# Fitting a Minibinder to the Helical Surface of DinB

The surface covered by this binder is mostly helical, with nonpolar side chains lying among polar and charged ones and short stretches of loop alongside. It belongs to the damage-inducible protein DinB from Bacteroidota. The binder, a 66-residue miniprotein, meets it mainly through its first and second helices.

Target sequence: MNKDYFLALADYNLWVSRIAASWLNELTDDQWNQVIPSSFDSVKQTTLHLVSAEKIWLDYWQLVPDPVFLITQFDGTKEDLIQIWLQTSVALKLFIESYPPEAYPQSVCFTWRGVNWQMAFWQTFAHFINHATYHRGQLVTLLRQVGFTKLSSTDLATYFRVHPSVETLLFPDL

Starting binder: SKEEKREKLARIQAETLVERARKLKPEDYEEYRELLEAALYIFANLDEELRRELLERIIKEIKKRR

Every verdict on binding, like every structure, comes from computation rather than measurement. Each mutant is made from and compared with the reference, the best design so far, which at first is the starting binder.

## 1. Mutant I42L

The binder bearing I42L is predicted to outperform the reference. Ile42, on binder helix 2, rests against target Ala91. Leucine keeps that contact, reaches target Gln62 and forms a backbone hydrogen bond with it. The two side chains are isomers, so the gain probably reflects shape. I42L is carried forward.

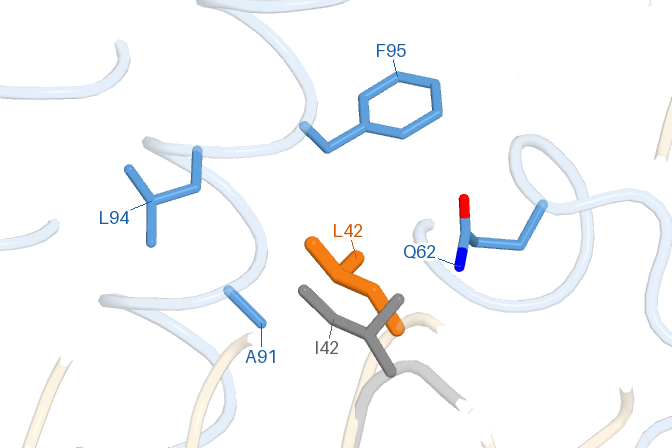
I42L, with the old side chain in gray, the new one in orange, and target Gln62, Ala91, Leu94 and Phe95 in blue. Here and below, any dashes link polar atoms that lie close in one sampled model; some don't hold up in repeat predictions, and the text doesn't count them.

## 2. Mutant K5Y, L9T, Y41H

After K5Y, L9T and Y41H, predicted affinity is greatly reduced. In the reference, binder Lys5 grazes target Leu63, and binder Leu9 lies against target Phe95 and Tyr99. Binder Tyr41 sits among target Leu58, Gln87, Thr88 and Ala91, hydrogen bonding to the threonine. The mutant cannot be placed reliably, and no single mutation can be blamed. The reference stands.

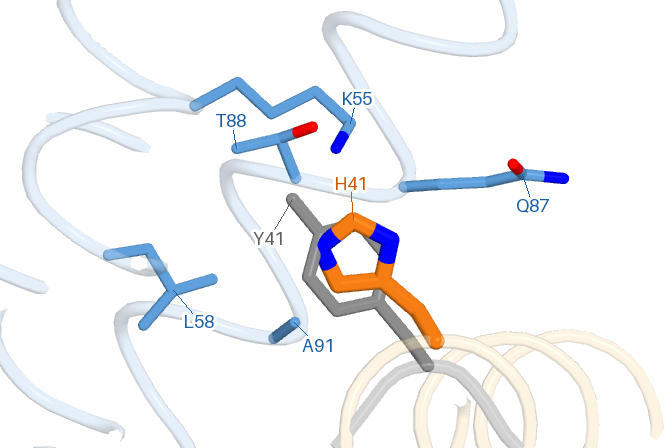
Y41H with target Lys55, Leu58, Gln87, Thr88 and Ala91.

## 3. Mutant K2L

Introducing K2L leaves predicted affinity essentially unchanged. Binder Lys2 only brushes target Leu63, whereas leucine packs against it. This nonpolar contact at the tip of helix 1 seems to add little, and the mutation is not kept.

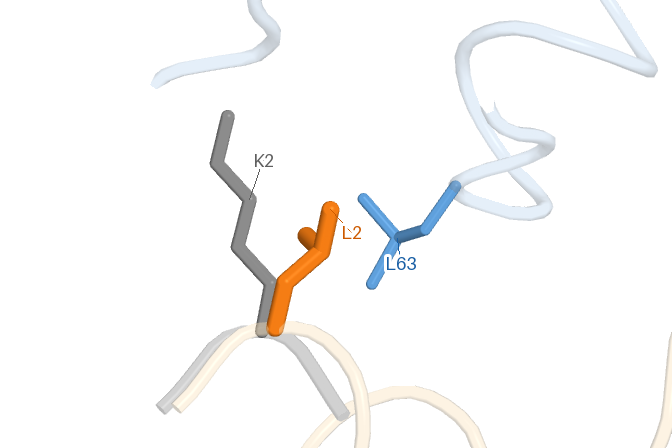
K2L with target Leu63.

## 4. Mutant R20N, Y41N

The binder bearing R20N and Y41N is predicted to fall far short of the reference. Binder Arg20 forms a salt bridge with target Glu97 and leans on target Leu94; its replacement merely skims target Phe171. Binder Asn41 finds no lasting partner, and the binder shifts. Asparagine may be too short at either site, though the effects cannot be separated. Both mutations are dropped.

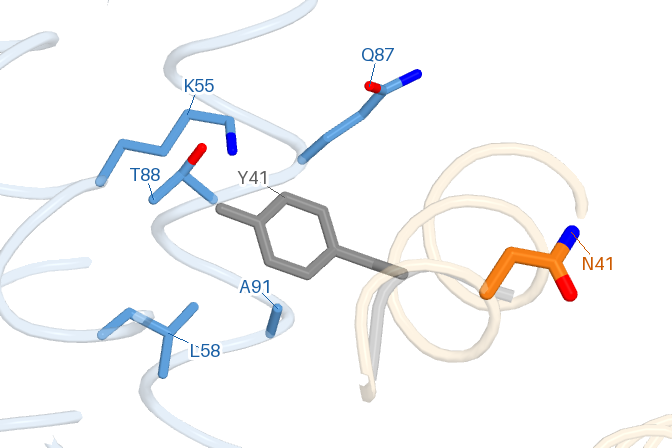
Y41N with target Lys55, Leu58, Gln87, Thr88 and Ala91.

## 5. Mutant N45I

After N45I, predicted affinity is reduced. Asn45, in a binder loop, touches target Val64, but isoleucine holds no stable contact. Although helix 1 gains some packing, binder Leu42 loses its backbone hydrogen bond and binder Arg20 leaves target Leu94. The branched side chain may alter how the binder sits. Asn45 stays.

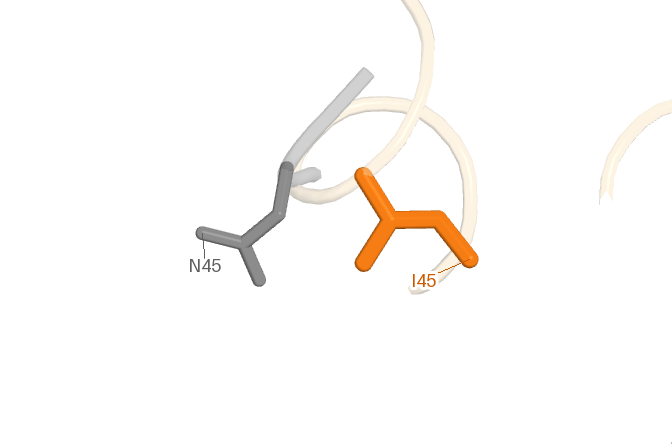
N45I, with the old binder laid onto the new pose and no target residue near enough to draw.

## 6. Mutant L17Y, E34Q, Y41E

Introducing L17Y, E34Q and Y41E sharply decreases predicted affinity. Binder Tyr17 preserves the contact with target Leu94, but neutral Gln34 gives up the binder's salt bridge to target Arg18. Binder Glu41 trades the ring's broad packing for a salt bridge to target Lys55. The new ion pair apparently cannot repay these losses, and the reference stands.

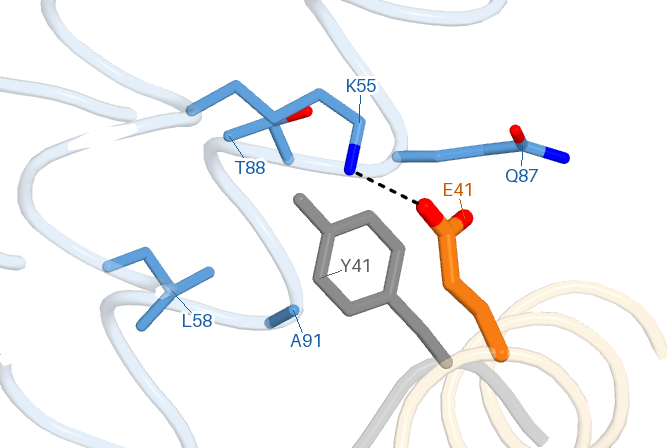
Y41E with target Lys55, Leu58, Gln87, Thr88 and Ala91.

## 7. Mutant R6L, R20L

The binder bearing R6L and R20L is predicted to underperform the reference by a wide margin. Binder Arg6 packs against target Leu63, which leucine scarcely reaches. Binder Leu20 only grazes target Leu94 and Glu97 and cannot form a salt bridge. Lost reach and lost charge are both plausible causes. Neither mutation is kept.

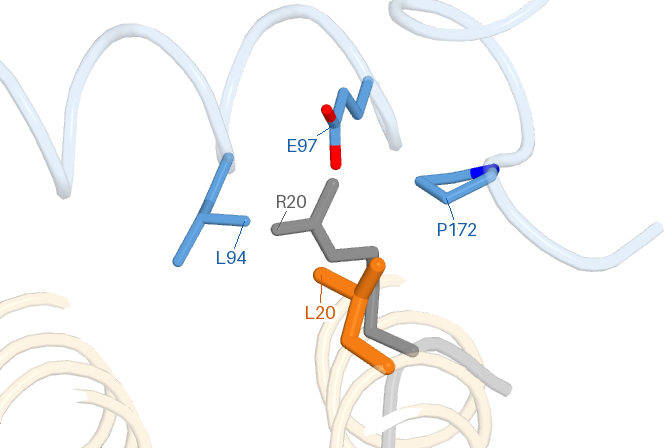
R20L with target Leu94, Glu97 and Pro172.

## 8. Mutant L9M

After L9M, predicted affinity is about the same. Binder Met9 keeps leucine's contact with target Tyr99 while exchanging target Phe95 for Gln62 and Leu63. The trade appears to be even, and Leu9 stays.

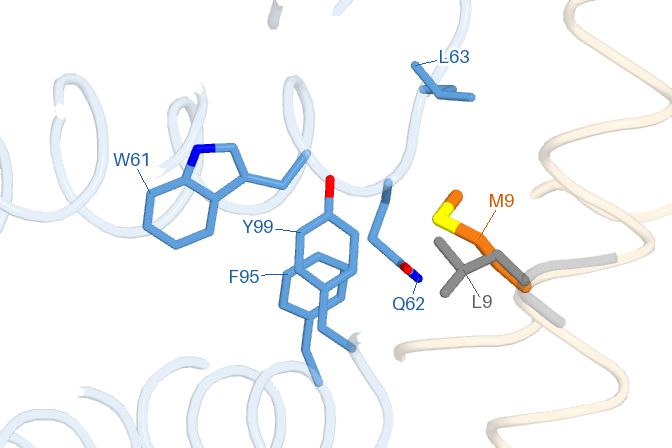
L9M with target Trp61, Gln62, Leu63, Phe95 and Tyr99.

## 9. Mutant Q13V, Y41A

Introducing Q13V and Y41A increases predicted affinity. At binder position 13, valine loses glutamine's hydrogen bond to target Gln62, keeps target Ser98 and adds packing against target Phe95. Binder Ala41 retains only a faint touch on target Ala91. Elsewhere, binder Arg6 gains target Val64 and Pro65, binder Leu35 gains target Leu94, and binder Leu42 parts from target Gln62.

The new nonpolar packing may outweigh the missing ring, but neither mutation can be credited alone. Both are carried forward.

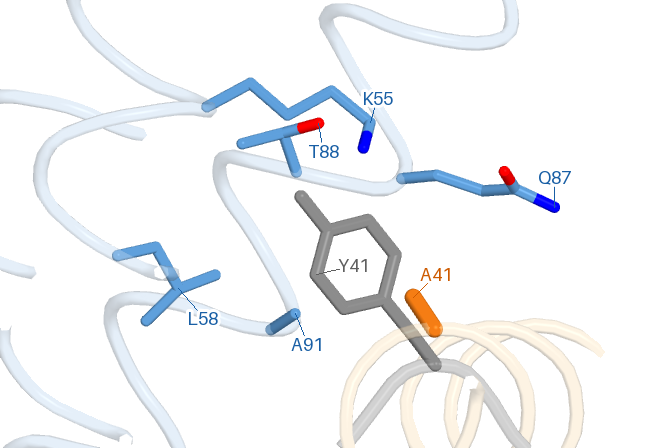
Y41A with target Lys55, Leu58, Gln87, Thr88 and Ala91.

## 10. Mutant I12R

The binder bearing I12R is predicted to perform like the reference. Binder Ile12 rests on target Ser98; arginine instead hydrogen bonds to that residue's backbone and reaches target Pro100. Such a bond competes with water, which may limit its value. The mutation is not kept.

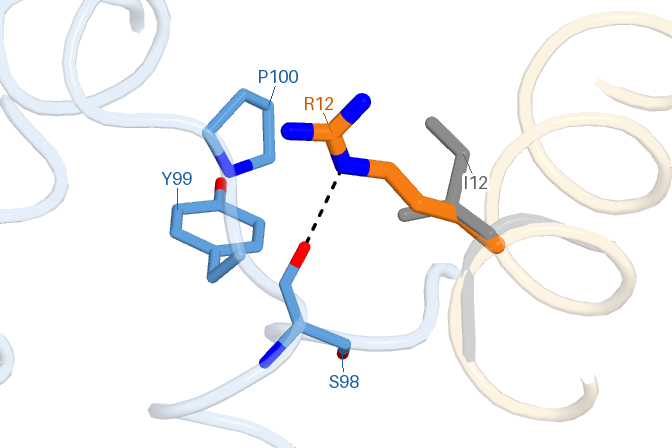
I12R with target Ser98, Tyr99 and Pro100.

## 11. Mutant R20E

After R20E, predicted affinity is greatly reduced. The binder loses both its salt bridge to target Glu97 and the arginine's packing against target Leu94. Glutamate finds no steady partner, and the binder changes position. This single mutation isolates position 20 and suggests that an acid there is repelled by the target's carboxylate. Arg20 stays.

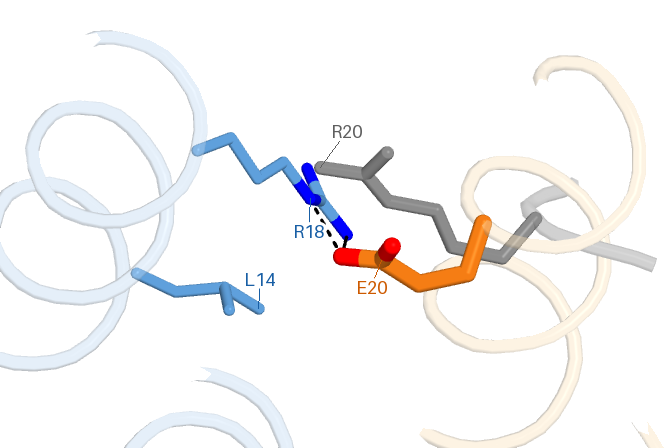
R20E with target Leu14 and Arg18, the old binder laid onto the new pose.

## 12. Mutant R20N, N45Q

Introducing R20N and N45Q steeply decreases predicted affinity. In the reference, binder Arg20 pairs with target Glu97 and binder Asn45 touches target Val64. No trustworthy arrangement emerges for the mutant. Loss of the positive charge would fit the earlier results at position 20, although N45Q may contribute. The reference stands.

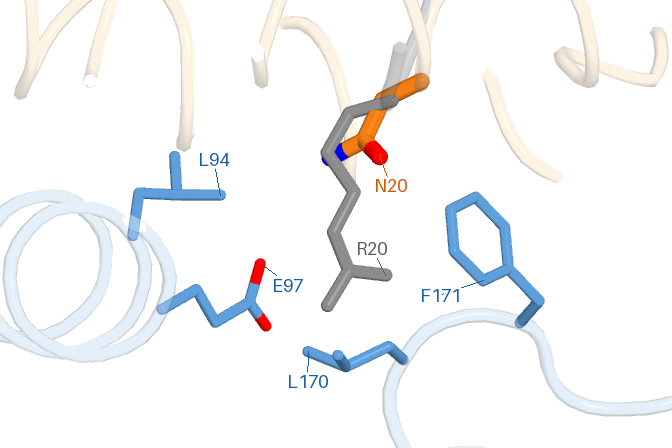
R20N laid onto the earlier design's pose, with target Leu94, Glu97, Leu170 and Phe171.

## 13. Mutant E34R, E37V, L42R

The binder bearing E34R, E37V and L42R is predicted to do far worse than the reference. Its placement is uncertain, so only the old contacts offer clues. E34R puts a positive charge where the binder pairs with target Arg18, and E37V changes a residue that touches target Gln87. L42R brings a charge to the nonpolar patch of target Leu58, Ala91 and Phe95. Repulsion and the cost of burying a charge are likely causes. All are dropped.

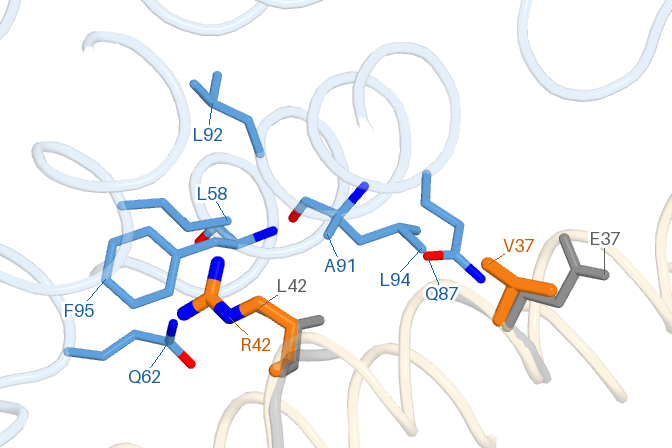
L42R and E37V laid onto the earlier design's pose, with target residues including Leu58, Gln87, Ala91 and Phe95.

## 14. Mutant K5R, I12R

After K5R and I12R, predicted affinity is practically unchanged. Binder Arg5 packs against target Leu63, which lysine hardly reaches, and binder Arg12 again engages target Ser98 and Pro100. Binder Arg6 loses target Pro65. As I12R alone is neutral, K5R seems to matter little too. Neither is kept.

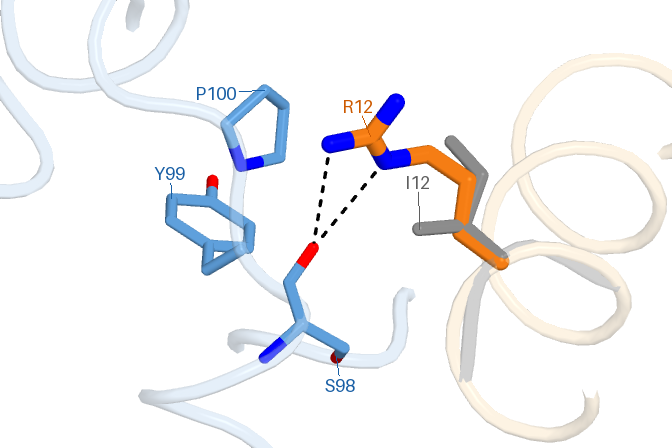
I12R in the double mutant, with target Ser98, Tyr99 and Pro100.

## 15. Mutant L9E, E34Y, E37R

Introducing L9E, E34Y and E37R greatly decreases predicted affinity. The mutant has no dependable pose. Judging from the reference, L9E places an acid against target Phe95 and Tyr99, E34Y removes the charged partner of target Arg18, and E37R reverses the charge beside target Gln87. Any of these could contribute, and the reference stands.

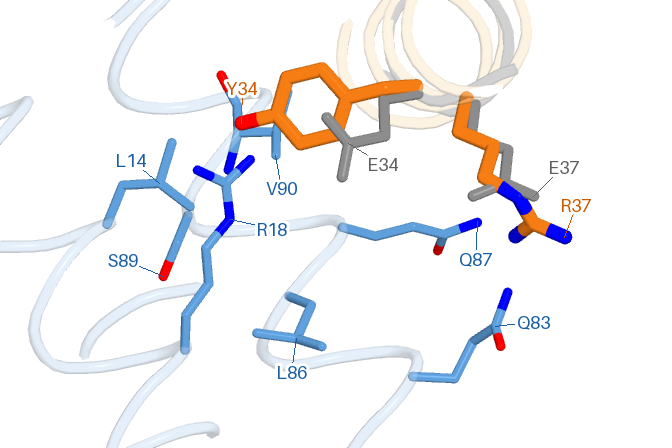
E37R and E34Y laid onto the earlier design's pose, with target residues including Arg18, Gln87 and Val90.

## 16. Mutant L17A, R20K, A41Y

The binder bearing L17A, R20K and A41Y is predicted to outperform the reference. Where alanine made only a glancing contact, binder Tyr41 again covers target Leu58, Gln87, Thr88 and Ala91, and it hydrogen bonds to target Lys55 and Thr88. Binder Lys20 preserves the salt bridge to target Glu97. Binder Ala17 largely withdraws from target Leu94, while binder Val13 and Ala38 gain contact with it; binder Leu9 and Val13 lose target Phe95.

The restored ring and the repacking may both help, but their shares are unknown. All three mutations are carried forward.

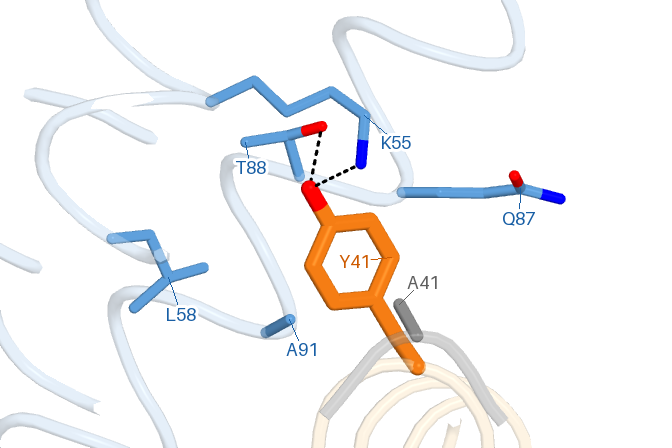
A41Y with target Lys55, Leu58, Gln87, Thr88 and Ala91.

## What this surface asks of a binder

Mutant 16 is the best design overall. It differs from the start by Q13V, L17A, R20K and I42L, has a confidently modelled interface, and is predicted to bind far better.

Final binder: SKEEKREKLARIVAETAVEKARKLKPEDYEEYRELLEAALYLFANLDEELRRELLERIIKEIKKRR

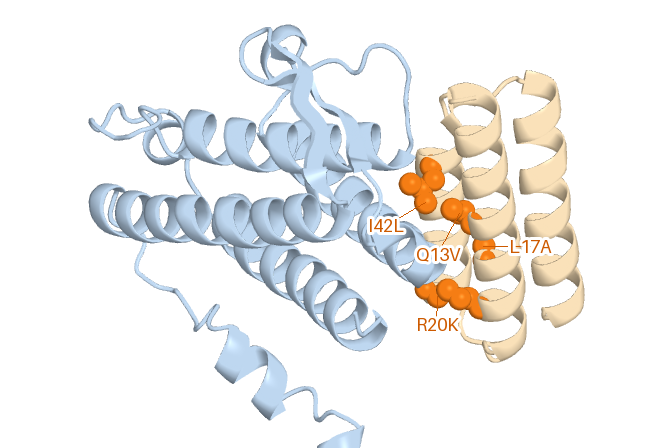
The final complex, with the target in pale blue, the binder in pale orange and side chains that differ from the start as orange spheres.

The predictions favor a nonpolar center, with binder Leu42 against target Leu58, Ala91, Leu94 and Phe95, and binder Val13, Leu35 and Ala38 gathered around target Leu94. Tyrosine at binder position 41 adds packing and hydrogen bonds, although alanine is tolerated alongside Q13V. They also favor complementary charges: arginine or lysine at binder position 20 for target Glu97 and, on evidence from combined mutations only, glutamate at binder position 34 for target Arg18. Binder position 9 accepts leucine or methionine, Arg6 and Asn45 are best retained, and the mutations at positions 2, 5 and 12 bring no predicted gain.

The predictions most directly disfavor an acid at binder position 20 and isoleucine at 45. Less certainly, because these changes come in combinations, they disfavor neutral residues at 20, loss of the acid at 34, polar or charged residues at 9, arginine at 42, and histidine, asparagine or glutamate at 41.